Side-chain replacements in a minibinder against a DUF3368 domain-containing protein

The binder covered a largely helical surface of its target, a DUF3368 domain-containing protein from Bacteroidota, where a patch of leucines and isoleucines was bordered by loops and charged residues.

Target sequence: MRLKDKIVITDASCFITLDKIEGLNLLHSLYKQVITTPEIAAKFGKRLPAWVDVKSVLNRDLLYDYAETIDIGEASAMALATEISADLLIIDDAKARRFAKKLELNIIGTIGIILSAKLNGIIPAVKPYIIKIQQTNFRISDLLTSQILKEAGE

Starting binder, 67 residues: SPVERFRRARAKARQVYEETGDADRYAQSLLDLAESLEDAREEDPEEADDLAEIYRDLMKELREVLQ

Co-folded model of the target and the binder:
Amino acid sequence: MRLKDKIVITDASCFITLDKIEGLNLLHSLYKQVITTPEIAAKFGKRLPAWVDVKSVLNRDLLYDYAETIDIGEASAMALATEISADLLIIDDAKARRFAKKLELNIIGTIGIILSAKLNGIIPAVKPYIIKIQQTNFRISDLLTSQILKEAGE
Amino acid sequence: SPVERFRRARAKARQVYEETGDADRYAQSLLDLAESLEDAREEDPEEADDLAEIYRDLMKELREVLQ
Repeated sequence: MRLKDKIVITDASCFITLDKIEGLNLLHSLYKQVITTPEIAAKFGKRLPAWVDVKSVLNRDLLYDYAETIDIGEASAMALATEISADLLIIDDAKARRFAKKLELNIIGTIGIILSAKLNGIIPAVKPYIIKIQQTNFRISDLLTSQILKEAGE
Repeated sequence: SPVERFRRARAKARQVYEETGDADRYAQSLLDLAESLEDAREEDPEEADDLAEIYRDLMKELREVLQ
């Protein structure tokens, strides 16, 4: 399956981080359909791009079951991902990622989005984006950051 | 052991990549494993050298994928 054929559900942290680094259009370039939930849209707190679809979870029982373990926004993303069989779920929080893996959902993080953009020729280099991410509240390991910059061959 | 678990996880990620051709999924798997290895190296000084070797192999593979 090619990336542009993928339907993805994204969380608030990805929207916030990508918006801050002027990389929000990377999602539009990478994926056929970018979906979020009303719960996540509320957490983002800004107007979403017109190309983002907002879909409500129909299985409210499943949503509330998940919300016993993780926050309501993350629970809504996972319930929707299960409900529509989304190709990919964008999640950065470590606890939420562990939960998603137990559900056998395919996940990617914000750093993975940057790498995917490089792999697919959307951006020529990852370094400018990683540097910008380091200037935000987004937390990545200093060791992993240094290794990504080294391995990018830039 | 942690070493054996990480070696199996890497092999599984590689197998999935060979079956699917999904480089983006593979890159994300390598990132996830690298983060887990950083945590494991801090928690297990007795196996730290073996874990560091696996970490270097993962980062080499990530470079190859990104090229």

Binder helix 2 lay across the nonpolar patch formed by target I111, L115, L144 and I148, with acidic binder residues meeting target K6, R97 and K101 at the rim. Binder helix 3 ran along target L143, Q147 and E151. All structures and binding effects were computed predictions, and experiments might show otherwise. A script made each trial's replacements on the best binder so far, called the working design.

Trial 1. D24->I replaced a helix 2 aspartate that touched target L3 and hydrogen-bonded to target S116 and N120. The predicted hold on the target loosened, and D24 was kept. The variant could not be placed reliably, but isoleucine's inability to form those hydrogen bonds was a plausible cause.

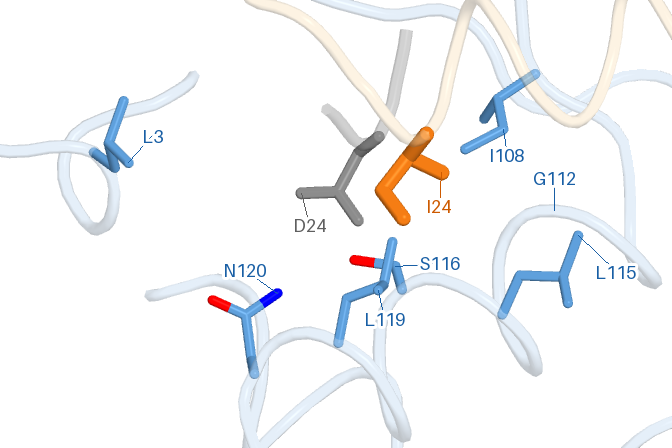
D24->I near target L3, S116 and N120, with the old side chain gray, the new one orange and target residues blue. Each close-up shows one of several predicted models, with close polar atoms joined by dashes; the text goes by what most predictions agree on, which may be fewer bonds.

Trial 2. R25->Q changed a helix 2 arginine that grazed target N106. Predicted affinity improved, and Q25 entered the working design. The glutamine hydrogen-bonded to the backbone of target I107, suggesting that a shorter, neutral amide suited this loop.

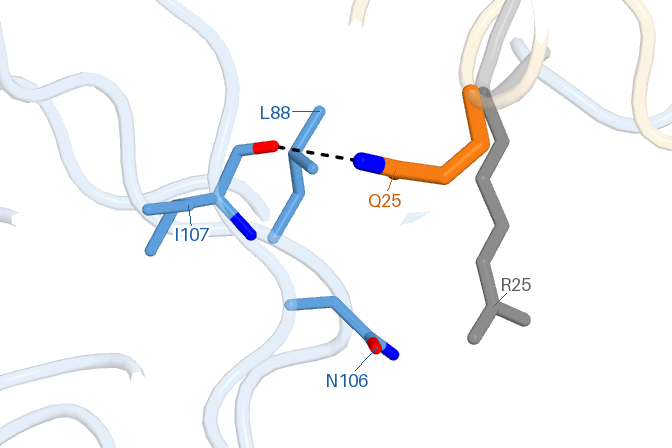
R25->Q beside target L88, N106 and I107.

Trial 3. Y55->R removed a helix 3 ring resting on target L143 and Q147. Modelled association was disfavored relative to the working design, so Y55 stayed. Arginine kept only the L143 contact, and binder E38 lost its hydrogen bond to the target L144 backbone. A flexible, charged chain probably covered this surface less well than the ring.

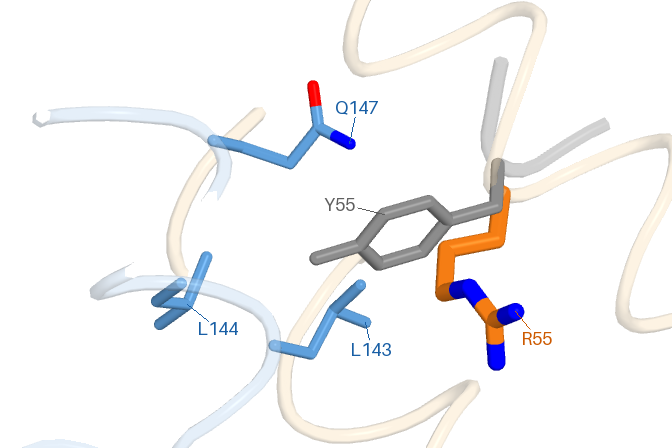
Y55->R with target L143, L144 and Q147.

Trial 4. A27->I enlarged a helix 2 alanine that scarcely reached target L115 and L119. The variant was predicted to bind more strongly and became the working design. Isoleucine packed against target L115, probably filling spare nonpolar space. Helix 3 contacts also shifted, with binder L62 moving from target L115 to E151, and binder L66 from target L119 to A152.

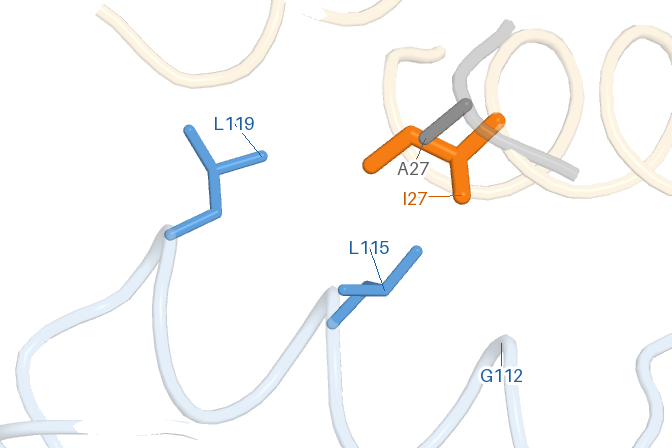
A27->I facing target G112, L115 and L119.

Trial 5. L62->G removed the helix 3 side chain now lying against target E151. The computed hold loosened greatly, and L62 was retained. Glycine made no lasting contact, and binder L31 parted from target I148. Lost packing and glycine's tendency to destabilize helices may both have contributed.

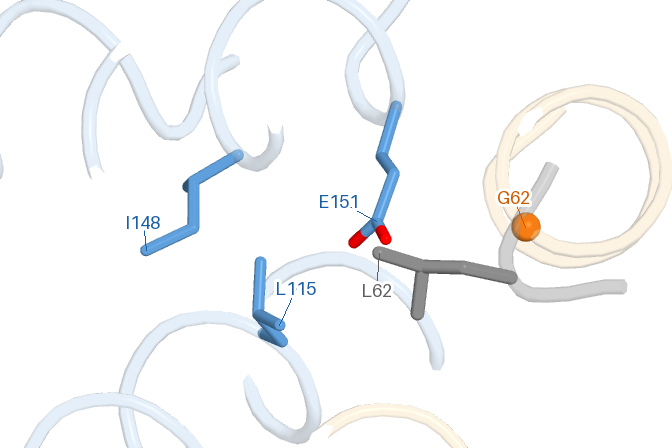
L62->G near target L115, I148 and E151.

Trial 6. D24->Q lengthened and neutralized the aspartate, which by then formed a salt bridge with target K4 and a hydrogen bond with target S116. Predicted affinity rose, and Q24 was carried forward. Glutamine hydrogen-bonded to target K6, Y31 and S116 and packed against target L3 and I108. Its extra methylene apparently added nonpolar contact while bringing the polar tip within reach of new partners.

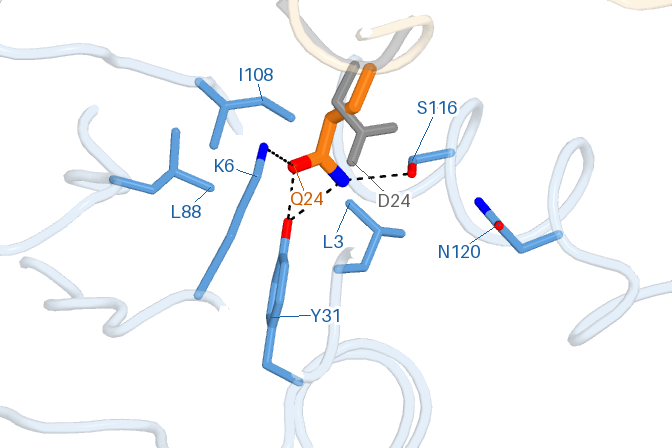
D24->Q among target L3, K6, Y31, I108 and S116.

Trial 7. M59->H exchanged a helix 3 methionine lying along target Q147 and E151. Association was strongly disfavored in the prediction, and the replacement was dropped. Histidine found no stable partner, and binder L62 separated from target E151. The rigid ring probably could not follow the surface as methionine had.

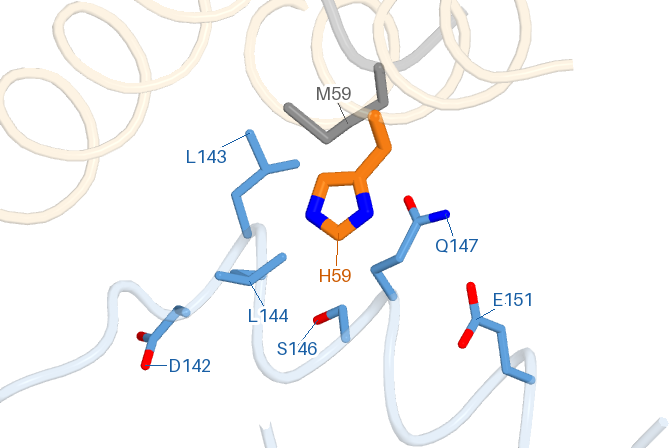
M59->H beside target L144, Q147 and E151.

Trial 8. D32->V replaced the helix 2 aspartate that formed salt bridges with target R97 and K101. The variant was computed to bind far less strongly and was discarded. The binder took a different orientation, with valine against target N106, suggesting that the charge pairs had helped to position it.

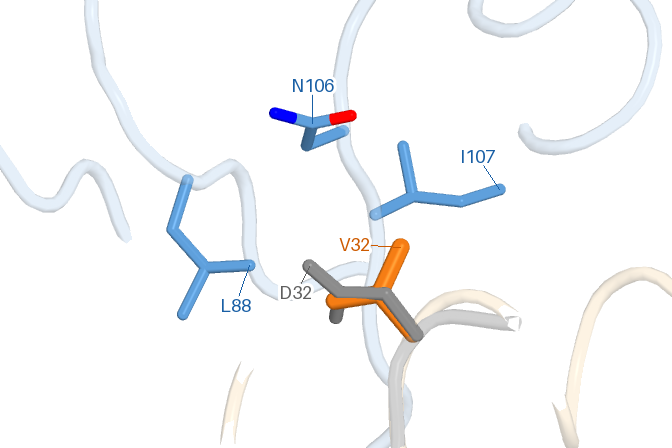
D32->V near target L88, N106 and I107, with the old binder superimposed on the new pose.

Trial 9. I27->Y put an aromatic ring where isoleucine met target L115. The predicted hold weakened sharply, so I27 remained. Tyrosine lay against target L119 instead, while binder Q24 and L31 lost their packing with target Y31 and I148, respectively. The ring was probably too large for a space that accommodated isoleucine.

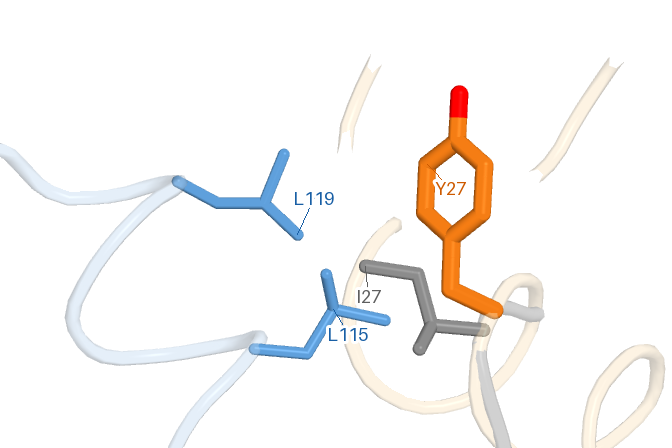
I27->Y with target L115 and L119.

Trial 10. Y26->R + Q28->D + E43->R + E46->D altered helix 2 and the following loop. Of these residues only Q28 engaged the target, at I108 and the G109 backbone. Computed affinity improved, and all four replacements joined the working design. D28 kept those contacts, reached target I107 and formed a salt bridge with target R97, while the others made no lasting contact. The new charge pair was a plausible contributor, but no trial isolated it.

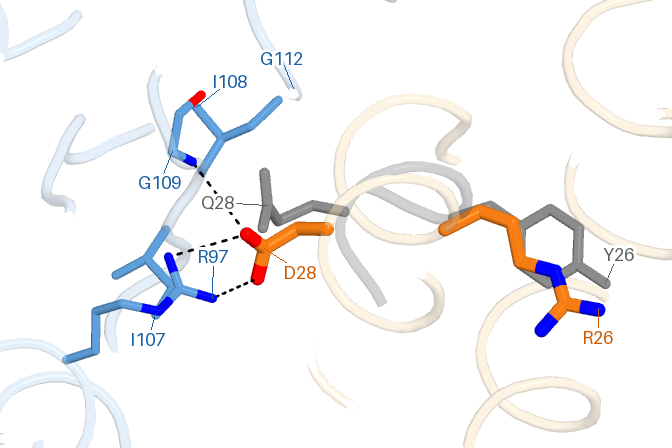
Q28->D + Y26->R with target R97, I107, I108 and G109.

Trial 11. Q24->L + I27->L + R41->M + M59->N changed residues that, respectively, bonded to target K6, Y31 and S116, met L115, brushed L143, and lay along Q147 and E151. Predicted association was heavily disfavored, and none was kept. L24 lacked the hydrogen bonds, L27 still met target L115, M41 had no stable partner, and N59 only grazed target Q147. Binder D22 also lost its salt bridge to target K6. Any of these losses could have mattered.

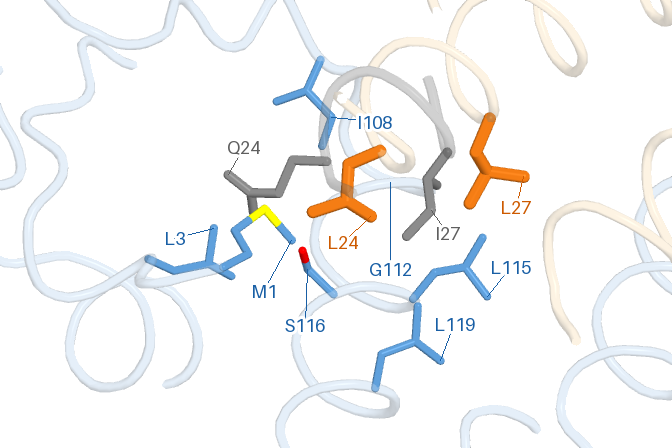
Q24->L + I27->L near target L3, L115 and S116.

Trial 12. A23->S + S36->A + R41->M + E53->Q involved peripheral positions on helices 2 and 3, where A23 skimmed target L119 and R41 skimmed target L143. The variant was expected to bind about as strongly as the working design, which stood unchanged. S23 still skimmed target L119 and the rest made no persistent contact, consistent with a minor role for these positions.

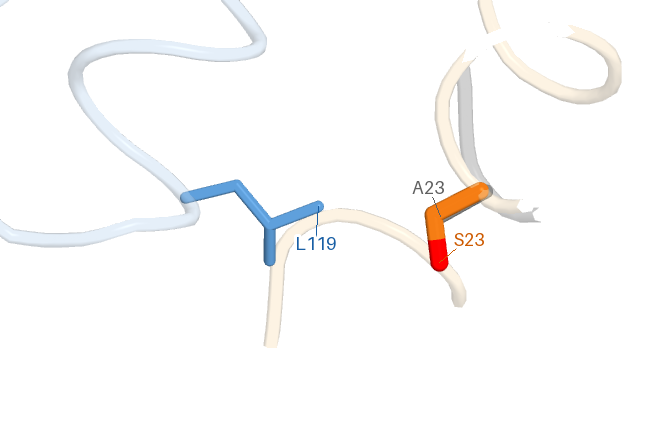
A23->S beside target L119.

Trial 13. K12->L + Q24->E + D28->V + P45->D changed two noncontacting residues, in helix 1 and a loop, along with the hydrogen-bonding Q24 and the D28 that paired with target R97. The modelled hold loosened markedly, and the set was rejected. E24 formed a salt bridge with target K6, but V28 touched only target I108. Losing the polar contacts to target R97 and G109 may have been costly, although V28 was never tried alone.

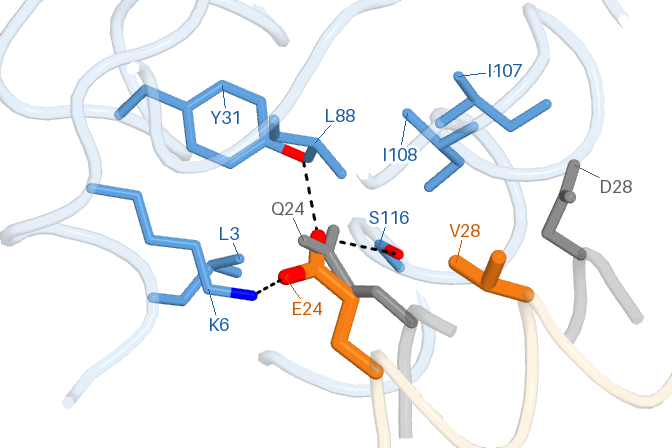
Q24->E + D28->V among target K6, Y31, I108 and S116.

Trial 14. L62->K placed a positive charge where leucine rested against target E151. Predicted affinity fell steeply, and L62 stayed. No dependable bound arrangement emerged, so contacts could not explain the result. Together with the glycine variant, it suggested a need for nonpolar bulk despite the nearby acid.

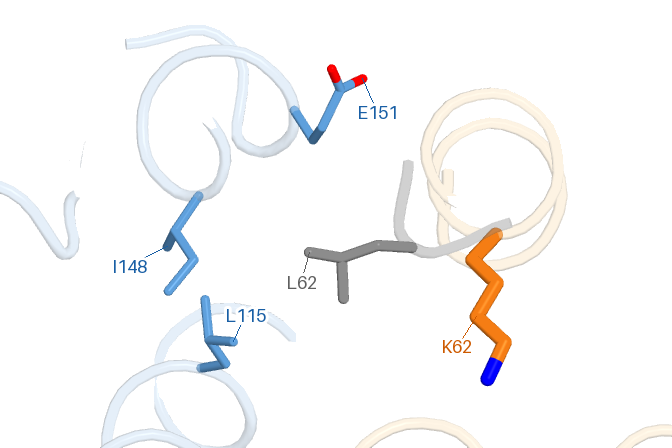
L62->K near target L115, I148 and E151, with the variant superimposed on the earlier design's pose.

Trial 15. I27->T + D28->N + L31->Q + R63->L made polar the two residues covering target I111, L115 and I148, and removed charges paired with target R97 and E151. Computed association was far less favorable, leaving the working design as it was. The variant's placement was uncertain. Burying polar groups and losing salt bridges could each have hurt, but their effects were not separable.

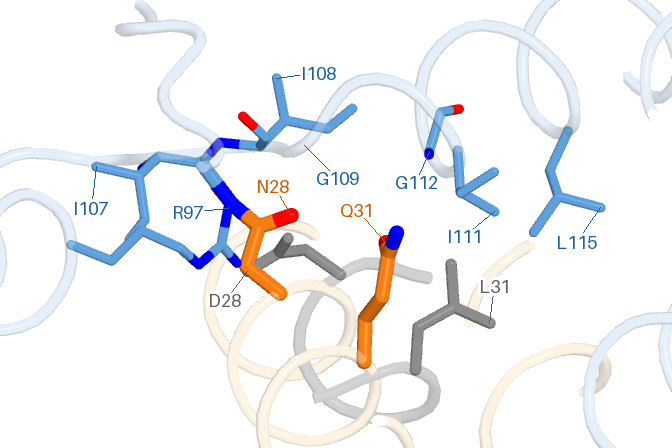
D28->N + L31->Q with target R97, I108, I111 and L115.

Trial 16. M59->V put a short, branched side chain in place of the methionine touching target Q147 and E151. The variant was predicted to bind less strongly and was set aside. Valine kept both contacts, but binder E35, L62 and L66 lost theirs with target L144, E151 and A152, respectively. Methionine's length and flexibility may have let its neighbors seat better.

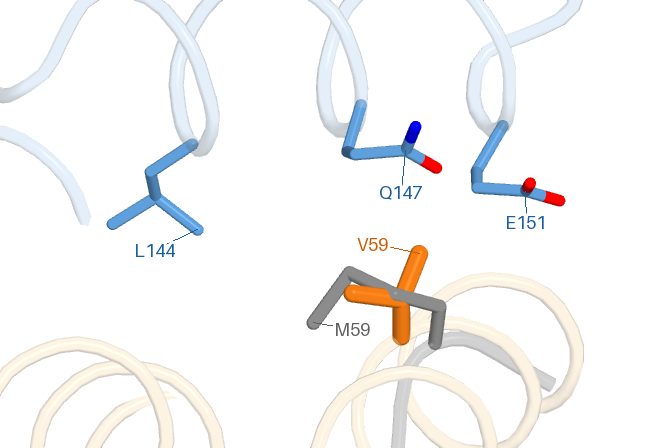
M59->V facing target L144, Q147 and E151.

Trial 17. A34->R enlarged a helix 2 alanine in faint contact with target L144. The predicted hold became much looser, and A34 was retained. The binder could not be positioned with confidence. There may have been no room for a long, charged side chain beside the nonpolar patch.

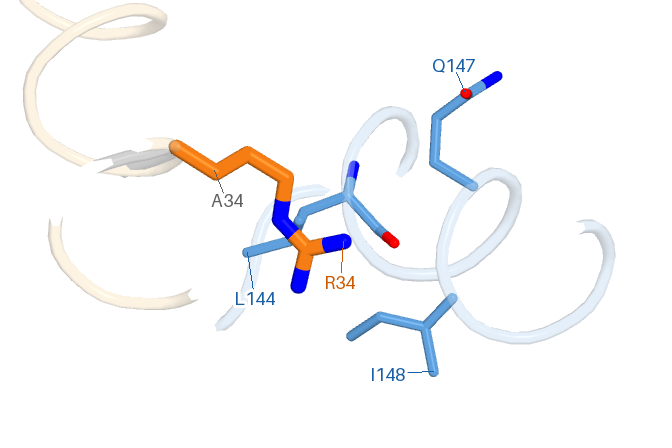
A34->R near target L144, Q147 and I148, with the variant overlaid on the earlier design's pose.

Trial 18. Q24->E exchanged the amide bonded to target K6, Y31 and S116 for an acid of equal length. Predicted affinity was roughly retained, and Q24 stayed in the working design. Glutamate formed a salt bridge with target K6 and kept the other hydrogen bonds, while binder D28 lost its bond to the target G109 backbone. Reach and hydrogen bonding appeared to matter more here than charge.

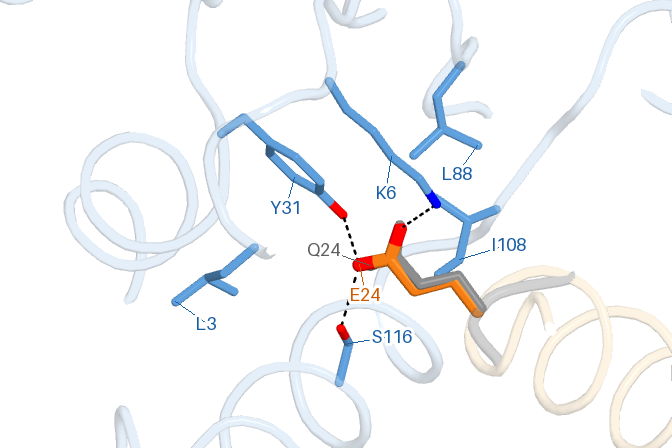
Q24->E among target K6, Y31, I108 and S116.

The best design overall came from trial 10 and carried D24->Q + R25->Q + Y26->R + A27->I + Q28->D + E43->R + E46->D. It was predicted to bind far better than the starting binder, with a confidently modelled interface.

Final binder: SPVERFRRARAKARQVYEETGDAQQRIDSLLDLAESLEDARERDPDEADDLAEIYRDLMKELREVLQ

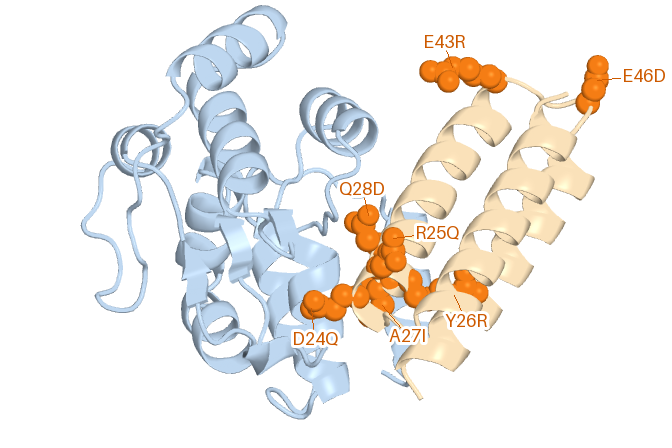
The final complex, with the target pale blue, the binder pale orange and side chains that differ from the start as orange spheres.

The predictions favored a binder with an aliphatic center, I27 and L31, covering target I111, L115 and I148, and a small residue nearby at position 34. At the rim they favored binder acids D22, D28 and D32 facing target K6, R97 and K101, and glutamine or glutamate at position 24 to reach target K6, Y31 and S116. Glutamine was also preferred to arginine at position 25, although its hydrogen bond was not among the final contacts. Binder E35 and E38, never varied, engaged target S141, L143 and L144. On helix 3, the predictions favored the large, uncharged Y55, M59 and L62 along target L143, Q147 and E151, accompanied by the R63 salt bridge and L66 packing. They disfavored nonpolar replacements at binder positions 24 and 32, tyrosine at 27, positive charge at 34, 55 or 62, histidine or valine at 59, and glycine at 62.